Target, HTH araC/xylS-type domain-containing protein from Bacteroidota bacterium: MKPSKHEHDLVLKAIIEHYTSTQFTAQRLAEIIGITEKRLNDICHTHFGKTPARLIQNYRIQRALEYHAEMGEENFNCILVGFDNHRRYVTALKKYRSTLKQ

Starting design, a nanobody (VHH) numbered sequentially along its chain: QVQLQESGGGLVQPGGSLRLSCAASGSISSFNVMGWYRQAPGKQRELVAAIHSDGSTNYADSVKGRFTISRDNAKNTVYLQMNSLKPEDTAVYYCTALLSPVRTLYWGQGTQVTVSS

The predicted pose of the binder on its target:
Amino acid sequence: MKPSKHEHDLVLKAIIEHYTSTQFTAQRLAEIIGITEKRLNDICHTHFGKTPARLIQNYRIQRALEYHAEMGEENFNCILVGFDNHRRYVTALKKYRSTLKQ
Amino acid sequence: QVQLQESGGGLVQPGGSLRLSCAASGSISSFNVMGWYRQAPGKQRELVAAIHSDGSTNYADSVKGRFTISRDNAKNTVYLQMNSLKPEDTAVYYCTALLSPVRTLYWGQGTQVTVSS
Repeated sequence: MKPSKHEHDLVLKAIIEHYTSTQFTAQRLAEIIGITEKRLNDICHTHFGKTPARLIQNYRIQRALEYHAEMGEENFNCILVGFDNHRRYVTALKKYRSTLKQ
Repeated sequence: QVQLQESGGGLVQPGGSLRLSCAASGSISSFNVMGWYRQAPGKQRELVAAIHSDGSTNYADSVKGRFTISRDNAKNTVYLQMNSLKPEDTAVYYCTALLSPVRTLYWGQGTQVTVSS
């Protein structure tokens, strides 16, 4: 069991509950769980090895891949998983896939 | 398990207004996103408007400033107010909902909107 299990669980819960909102950012995550952005960065680095923004982005991409498999490419729109811009979604997807190869 | 029922479509002149409604059967408290797609003859479906669980909204560029999405959680209903309608808005409009953690996109039957003089 990791130190600060409460903070770890709060971060995950907030991401799961809010990731589909295109207005959900690392700053908003910190506000929701009642901590500073600096503390959030420390928690995410310690427990997940990633910045909060990257953690959110990766979660969104993982959900997008699952939705493609379930609903089909024609019916998917990146807004459904919290990207308000298709180009940003494509960039994030490419980055996610490149990190899996490394 | 979840059914979506659209209403409010019809024939309207350019510049006119329509309000679409989408009533959901079952609880919508777990929906992450609800929205409207439209499909014109011979074209792919496109997302027109979405409303997220925190109340934030997104719109296709072609409808920004003219369409407004809103919801009434107590009635399990989503609305699309369509103002300043143009002939290119002619399409079948589909209500959609994304239920988390079940990753299913639910679709209504569609309602026809026709904008012509």

Every structure and every statement about binding here is computed, not measured at the bench.

## Trial 1: A50L and R103L

In the A50L, R103L variant, recognition of the target is predicted to be about as good as in the starting design, so the starting design remains the current lead. Position 50 is in CDR2, where the alanine only grazes the target's I79; the leucine packs against I79 and L80. Position 103 is in CDR3. Its arginine forms a salt bridge with the target's E66 and packs on E66 and Y67, but sits near the like-charged R63. Leucine gives up the salt bridge and packs on R63 and Y67. Elsewhere in the binder, P101 gains contacts with I16 and Y19, while N32, L98 and L105 lose packing on T20, Y67 and M71 respectively. The new greasy contacts plausibly offset the lost charge pair and packing.

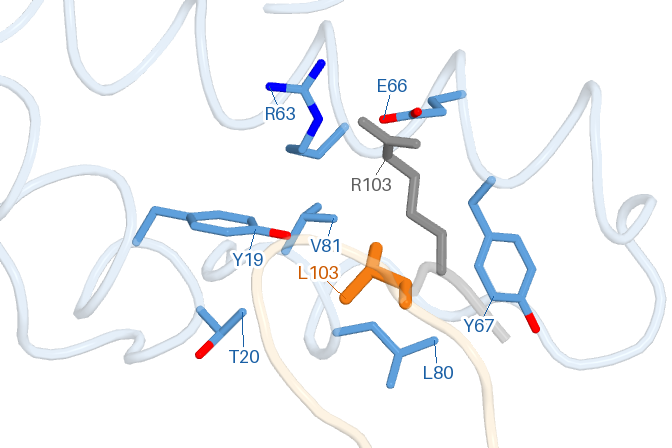
Close-up of R103L, with the old side chain in gray, the new one in orange and target residues including R63, E66 and Y67 in blue. The close-ups each come from a single predicted structure, whose polar contacts are dashed; the discussion ignores those that don't recur across predictions.

## Trial 2: N58I and T104D

Binding call for N58I with T104D: predicted to weaken relative to the current lead, which stays as it is. N58, in CDR2, hydrogen-bonds to the target's T22 and packs on T22 and I79. T104, in CDR3, has only a glancing contact with E70. The variant's modelled placement is too uncertain for its new contacts to be read. Isoleucine cannot replace asparagine's side-chain hydrogen bond, which may be part of the cost, but T104D also puts a negative charge near acidic E70, and the trial does not separate the two.

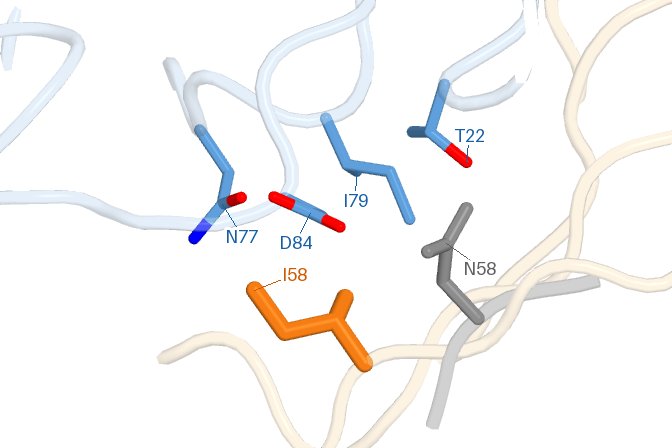
Close-up of N58I, with the target's T22, N77, I79 and D84.

## Trial 3: D54Q and L105F

With D54Q and L105F in place, the binder is predicted to outbind the current lead, and this pair is carried forward as the new lead. The binder also shifts on the target. In CDR2, D54 gives up its hydrogen bond to the target's S21, and Q54 only brushes I16, E17, Y19 and T20. In CDR3, L105 packs on M71 and L80, whereas F105 packs on M71 and N75. Around them, L47 and H52 gain packing on L80, and the hydrogen bond from S56 moves from S21 to T20. N32 loses its packing on T20, and H52 its hydrogen bond to T20's backbone. The larger aromatic ring at 105 may help settle the new pose, though the two mutations arrive together and neither can be credited alone.

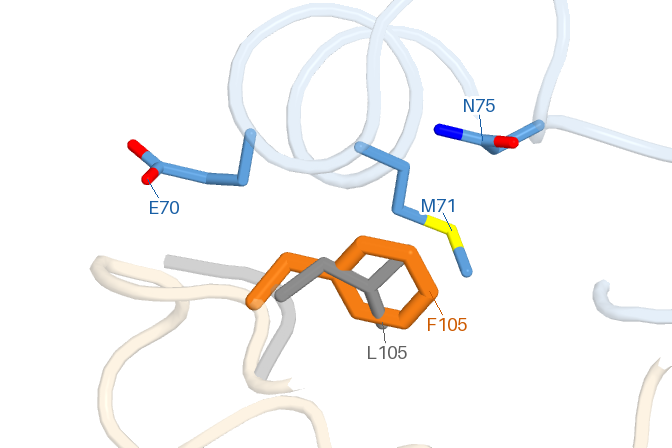
Close-up of L105F, the old binder laid onto the new pose, with the target's E70, M71 and N75.

## Trial 4: L98Y and F105I

For L98Y with F105I, predicted binding deteriorates relative to the current lead, which is kept. Both positions are in CDR3. L98 packs on the target's Y67 and E70; Y98 keeps both contacts and adds M71. F105 packs on M71 and N75, while I105 keeps only M71. The clearest loss is therefore at 105, where isoleucine has no aromatic ring to cover the same surface. That is an inference, since the tyrosine at 98 may also carry a cost that the contacts do not show.

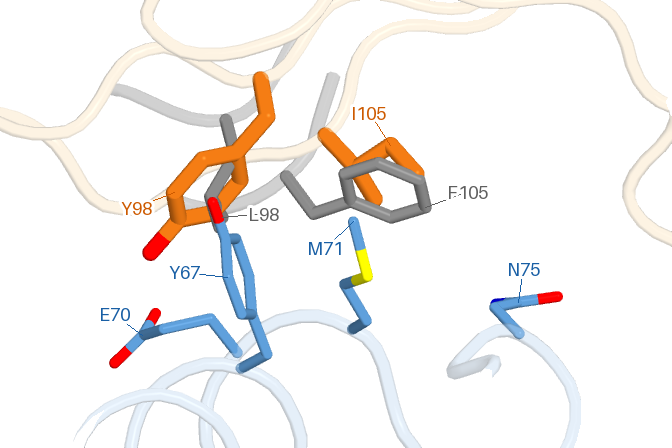
Close-up of L98Y and F105I, with the target's Y67, E70, M71 and N75.

## Trial 5: R103K and F105L

Seemingly, the predicted affinity of the R103K, F105L variant is lower than that of the current lead, which stays in place. In the lead's shifted pose, R103 has only a light contact with the target's E70, and K103 does much the same. L105 holds on to M71 but loses the N75 packing that F105 provides, and the neighboring L98 lets go of E70. Leucine's smaller, non-aromatic side chain probably covers less of the target here, although the lysine is not cleared of blame.

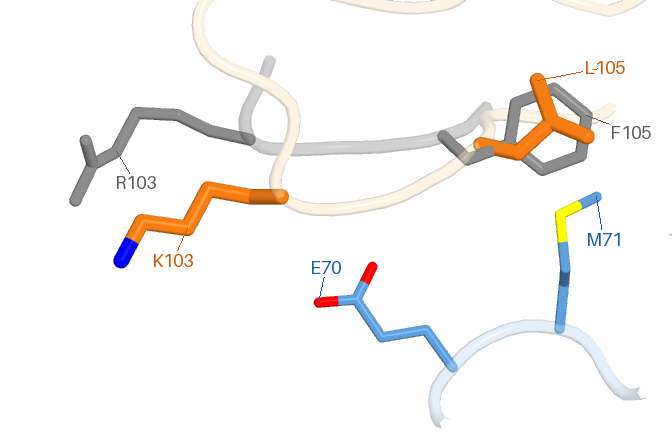
Close-up of F105L and R103K, the old binder laid onto the new pose, with the target's E70 and M71.

## Trial 6: N58I and F105L

With N58I and F105L in place, the target is predicted to be engaged far worse than by the current lead, which is retained. In the lead, the side chain of N58 hydrogen-bonds to the backbone of the target's T20 and I79 and also packs on I79. F105 packs on M71 and N75. No reliable placement emerges for the variant, so its replacement contacts are unknown. Isoleucine could still offer grease to I79, but it has no polar group for those backbone hydrogen bonds, a likely contributor to the large drop.

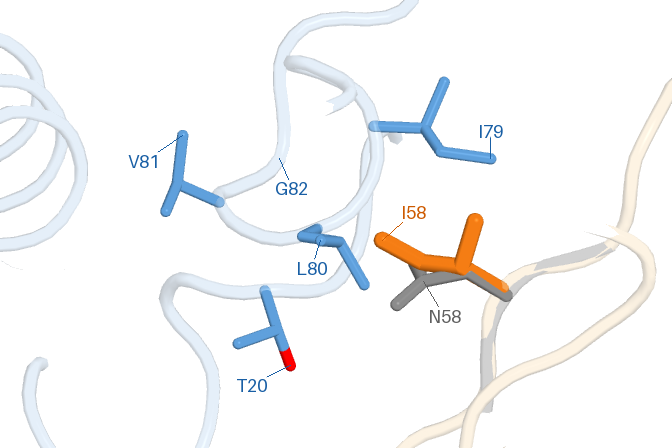
Close-up of N58I, the variant laid onto the earlier design's pose, with the target's T20, I79, L80, V81 and G82.

## Trial 7: A50G and F105V

In the A50G, F105V variant, recognition of the target is predicted to be far poorer, and the current lead is unchanged. A50 only skims the target's L80, so glycine removes little direct contact. F105 does more, packing on M71 and N75. The model gives no trustworthy pose for the variant. Valine is much smaller than phenylalanine and has no ring, so poorer filling at 105 is a reasonable suspicion. Glycine's effect on the CDR2 loop cannot be excluded.

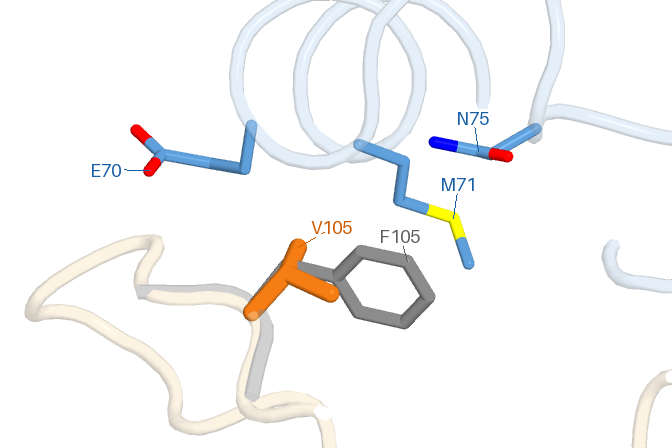
Close-up of F105V, the variant laid onto the earlier design's pose, with the target's E70, M71 and N75.

## Trial 8: V102T and F105L

Binding call for V102T with F105L: predicted to weaken relative to the current lead, which holds its place. V102, in CDR3, has no lasting contact with the target; T102 manages only a slight touch on E70. L105 keeps the packing on M71 but drops N75, and L98 again loses E70. The lost contacts trace the same outline as when F105L is paired with R103K, which suggests that leucine at 105 fills this spot less well than phenylalanine.

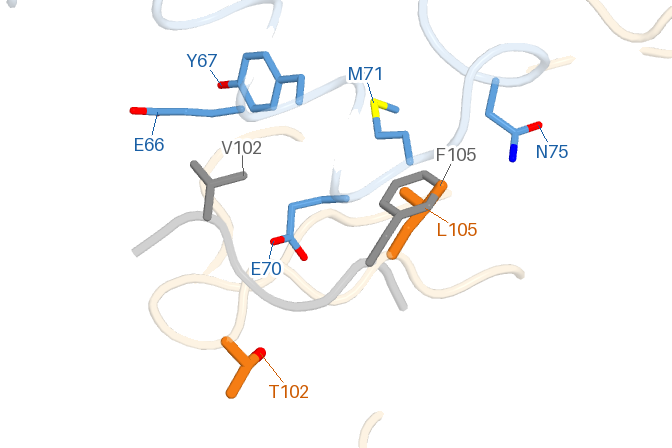
Close-up of F105L and V102T, with the target's E66, Y67, E70, M71 and N75.

## Trial 9: Q54P and V102L

With Q54P and V102L in place, the binder is predicted to roughly match the current lead, which is not replaced. Q54 lightly touches the target's I16, E17, Y19 and T20, while P54 reaches only E17, and just as lightly. At 102, neither valine nor leucine makes a steady contact with the target. With so little direct contact at either position, a near-level result is unsurprising.

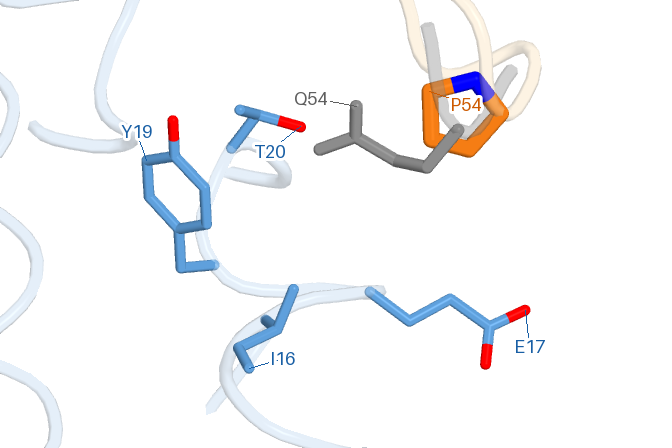
Close-up of Q54P, with the target's I16, E17, Y19 and T20.

## Trial 10: N58M and T104Y

For N58M with T104Y, predicted binding deteriorates sharply relative to the current lead, which stays. N58 provides side-chain hydrogen bonds to the backbone of the target's T20 and I79, plus packing on I79. T104 barely meets E70. The variant has no dependable pose to compare. Methionine is flexible and greasy but a poor substitute for asparagine's hydrogen bonding, which may explain part of the loss; the bulky tyrosine at 104 could explain some as well.

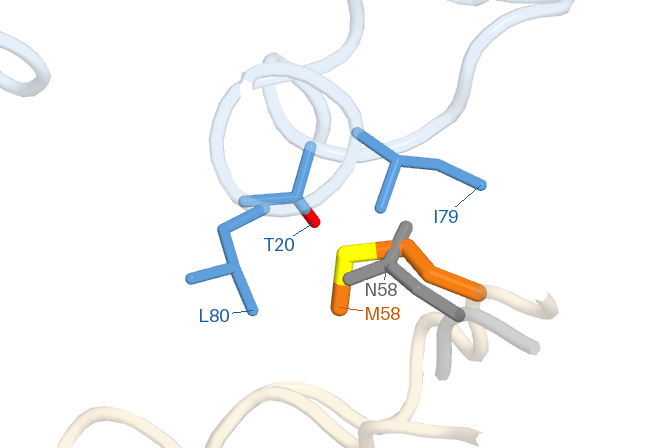
Close-up of N58M, with the target's T20, I79 and L80.

## Trial 11: A50F and Q54K

Seemingly, the predicted affinity of the A50F, Q54K variant is far lower than that of the current lead, which is kept. Both positions are in CDR2 and have only light contacts in the lead: A50 with the target's L80, Q54 with I16, E17, Y19 and T20. The variant's pose is not predicted with confidence. The lead's contacts do not explain so large a drop, particularly as a lysine at 54 would lie near the acidic E17, where its charge might be expected to help.

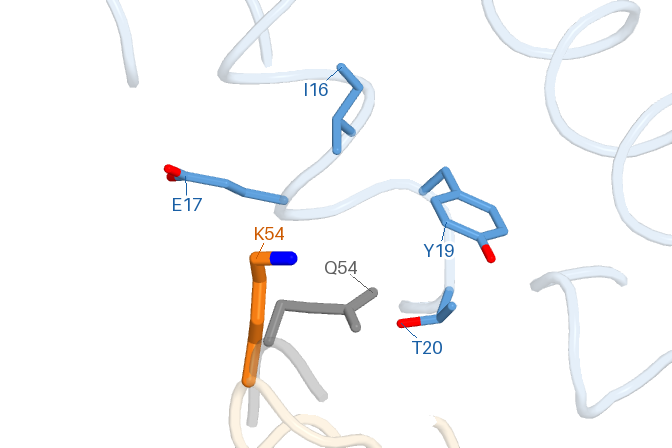
Close-up of Q54K, with the target's I16, E17, Y19 and T20.

## Trial 12: N32D and L99D

With N32D and L99D in place, the target is predicted to be engaged far better than by the current lead, and this variant becomes the new lead. N32, in CDR1, only brushes the target's Y67. D32 forms a salt bridge with R63, though it also sits near the like-charged E70. In CDR3, position 99 makes no steady contact with the target as leucine or as aspartate. The opposite charges of D32 and R63 offer the likeliest reason for the gain, but L99D is never tested apart from it.

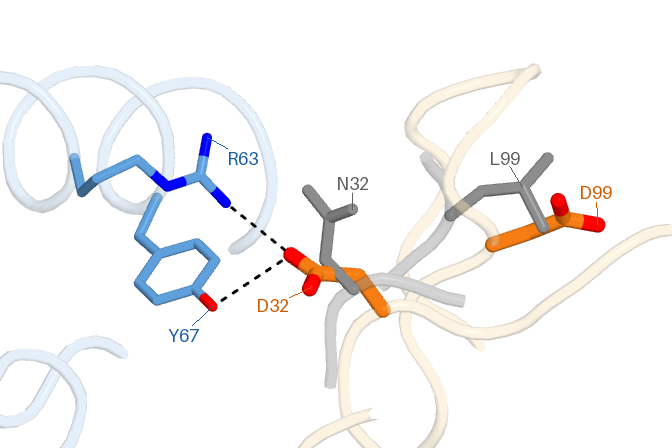
Close-up of N32D and L99D, with the target's R63 and Y67.

## Trial 13: V33I and V102T

In the V33I, V102T variant, recognition of the target is predicted to be better, and the pair is carried forward as the new lead. V33, in CDR1, touches the target's Y67 and M71 only lightly; I33 packs properly on Y67. Position 102 has no lasting contact before or after. Elsewhere, L47 gains packing on I79, and R103 comes near the like-charged R63. Isoleucine's slightly larger greasy side chain probably suits the aromatic face of Y67, although V102T cannot be ruled out as a contributor.

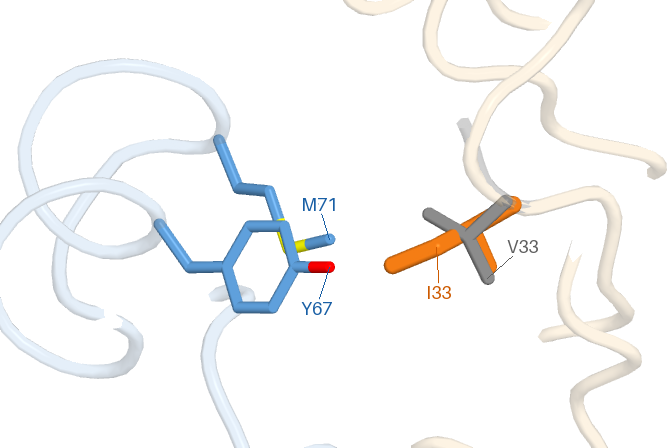
Close-up of V33I, with the target's Y67 and M71.

## Trial 14: N58Q and R103D

Binding call for N58Q with R103D: predicted to weaken greatly relative to the current lead, which remains. N58 hydrogen-bonds to the backbone of the target's T20 and I79 and packs on I79. R103 now packs on E70 and forms a salt bridge with it, close to R63. The variant's pose is unreliable. Aspartate reverses the charge that pairs with E70, a plausible source of trouble. Glutamine is polar like asparagine but longer, and its share of the loss is unresolved.

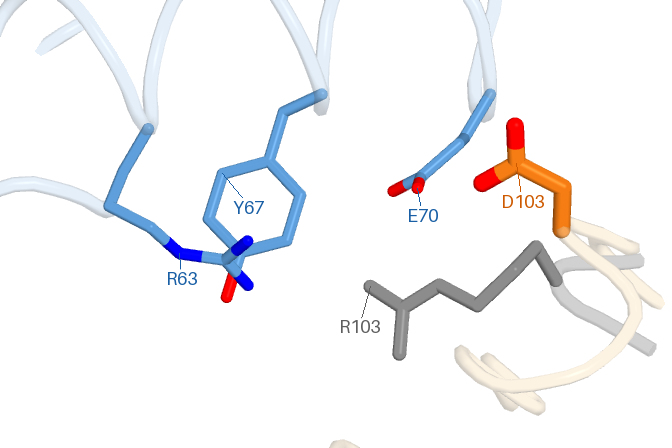
Close-up of R103D, the variant laid onto the earlier design's pose, with the target's R63, Y67 and E70.

## Trial 15: D32Y and L98F

With D32Y and L98F in place, the binder is predicted to underperform the current lead by a wide margin, and the lead stands. D32 holds a salt bridge with the target's R63 and a hydrogen bond to Y67; Y32 has no steady contact with the target at all. F98 keeps L98's packing on Y67 and E70, and R103 gains a salt bridge with E66. That gain does not rescue the variant. Tyrosine has no negative charge to offer R63, which is probably a large part of the loss.

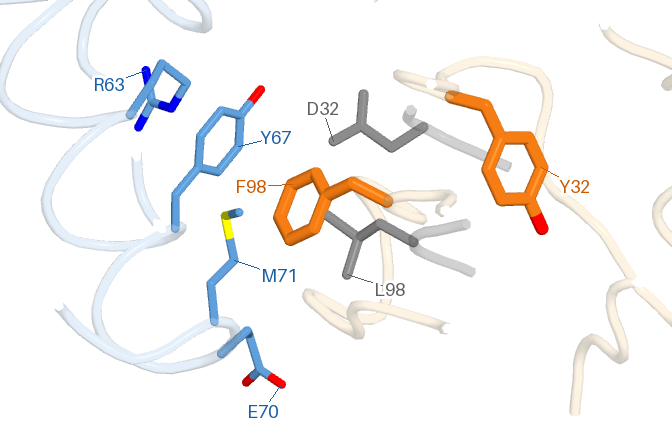
Close-up of L98F and D32Y, with the target's R63, Y67, E70 and M71.

## Trial 16: H52T and F105L

For H52T with F105L, predicted binding deteriorates severely relative to the current lead, which is retained. H52, in CDR2, packs on the target's T20 and L80, and F105 packs on M71. No firm pose is available for the variant. Both replacements are smaller and lack an aromatic ring, so reduced packing at one or both positions is a fair guess, but the trial cannot apportion the loss.

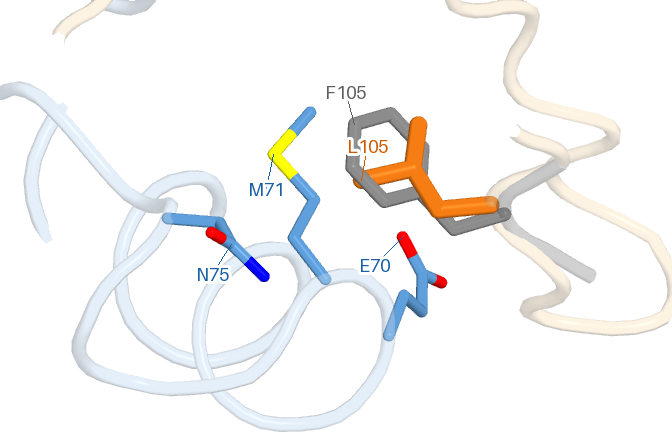
Close-up of F105L, the variant laid onto the earlier design's pose, with the target's E70, M71 and N75.

## Trial 17: Q54D and F105L

Seemingly, the predicted affinity of the Q54D, F105L variant is far lower than that of the current lead, which is unchanged. Both mutations restore the starting design's residues, and the binder shifts on the target. D54 regains a hydrogen bond to S21, and L105 packs on M71 and L80. D32, however, trades its salt bridge with R63 and hydrogen bond to Y67 for contacts with T20, and I33 swaps Y67 for L80. Losing the charge pair with R63 probably outweighs the contacts regained.

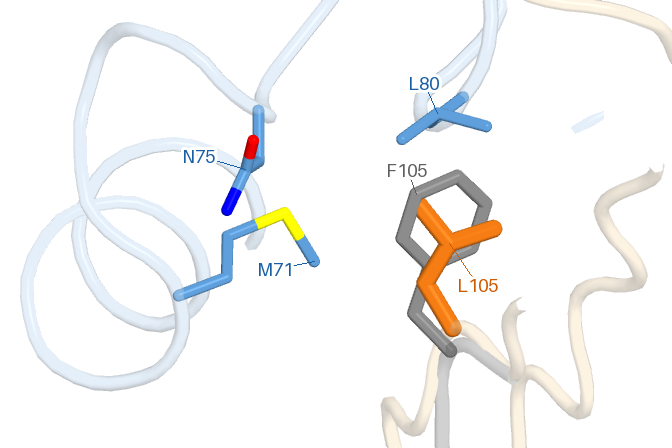
Close-up of F105L, the old binder laid onto the new pose, with the target's M71, N75 and L80.

## Trial 18: R103K and F105Y

With R103K and F105Y in place, the target is predicted to be engaged worse than by the current lead, which stays. K103 keeps the packing and salt bridge with the target's E70 and is no longer close to R63. Y105 still packs on M71, as F105 does. The one listed loss is L47's packing on I79. These contacts leave the result largely unexplained; tyrosine's added hydroxyl may be unwelcome in a greasy spot, but that is only a possibility.

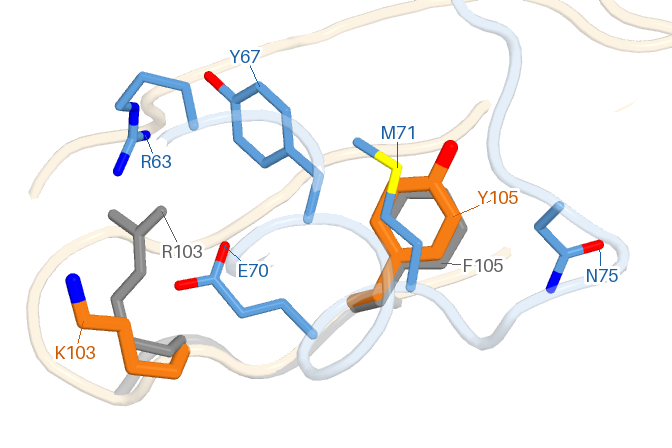
Close-up of R103K and F105Y, with the target's R63, Y67, E70, M71 and N75.

## Trial 19: N58V and L98K

In the N58V, L98K variant, recognition of the target is predicted to be far poorer, and the current lead is kept. V58 still packs on the target's I79 but loses both hydrogen bonds to the backbone of T20 and I79. K98 gains a salt bridge with E66 and keeps Y67, but drops E70. F105 gains packing on Y67, while D32 loses both its salt bridge with R63 and its hydrogen bond to Y67. The new charge pair probably does not make up for the polar contacts lost at 58 and 32.

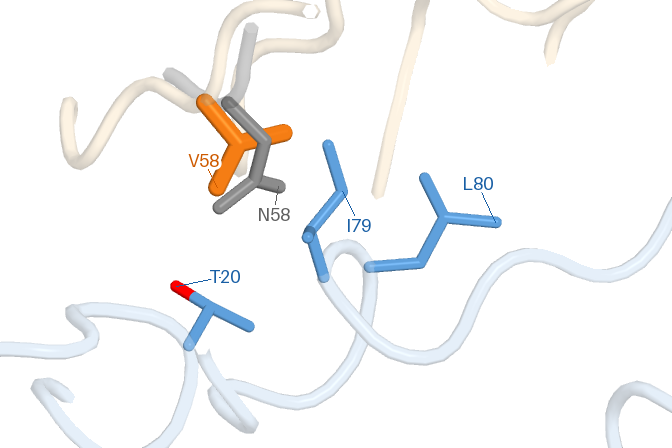
Close-up of N58V, with the target's T20, I79 and L80.

## The final design

The overall best is the lead from trial 13, which carries N32D, V33I, D54Q, L99D, V102T and L105F. It is predicted to bind far better than the starting design, and its modelled interface is confident.

Final design: QVQLQESGGGLVQPGGSLRLSCAASGSISSFDIMGWYRQAPGKQRELVAAIHSQGSTNYADSVKGRFTISRDNAKNTVYLQMNSLKPEDTAVYYCTALDSPTRTFYWGQGTQVTVSS

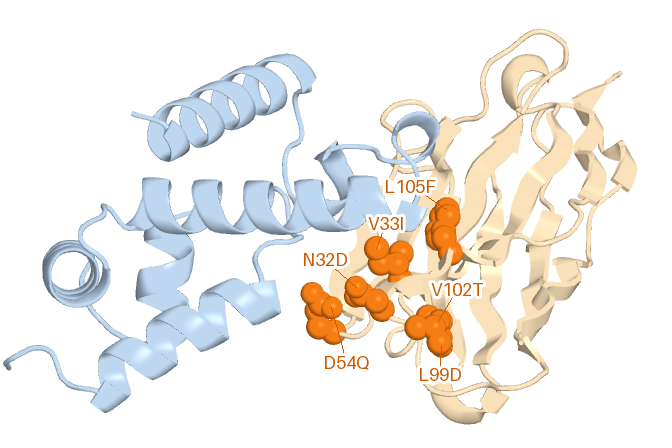
The whole final complex, with the target in pale blue, the binder in pale orange and the side chains that differ from the start as orange spheres.

## What this target wants from a binder

The predictions favor a negative charge at binder position 32, facing the target's R63. Aspartate there accompanies the largest predicted gain, and its replacement by tyrosine, alongside L98F, accompanies a large predicted loss. Next to it, position 33 favors a greasy side chain that packs on Y67, with isoleucine preferred over valine in the one pair tested.

At 58, asparagine is the safest choice. Isoleucine, methionine, valine and glutamine all appear in variants predicted to bind less well, each with a partner mutation. Asparagine combines hydrogen bonds to the backbone of T20 and I79 with packing on I79; the glutamine result hints that polarity alone is not enough.

At 105, the predictions favor phenylalanine over M71. Leucine, isoleucine, valine and tyrosine all accompany predicted losses, again never alone. At 98, leucine packs on Y67 and E70, and variants with tyrosine, phenylalanine or lysine there are all predicted to fall behind. H52, packing on T20 and L80, also looks worth keeping, on the evidence of a single paired trial.

Arginine at 103 suits acidic E70 in the final pose. Aspartate is best avoided there, and lysine has not matched arginine in either pairing. Leucine was level only in the starting pose, alongside A50L. The framework supports all this: Y37 and W107 pack on N75, R45 pairs with E74, and L47 packs on N77, I79 and L80. None of these four was varied.

Positions 99 and 102 lack steady contact and appear more permissive. Position 54 is less clear: glutamine and proline come out about level, but aspartate and lysine accompany large predicted losses, each with a partner mutation. Large changes in CDR2 call for caution, given the steep predicted loss with A50F and Q54K. Above all, a new contact is not a gain in itself: several variants predicted to do worse add a salt bridge or hydrogen bond while losing the salt bridge between D32 and R63.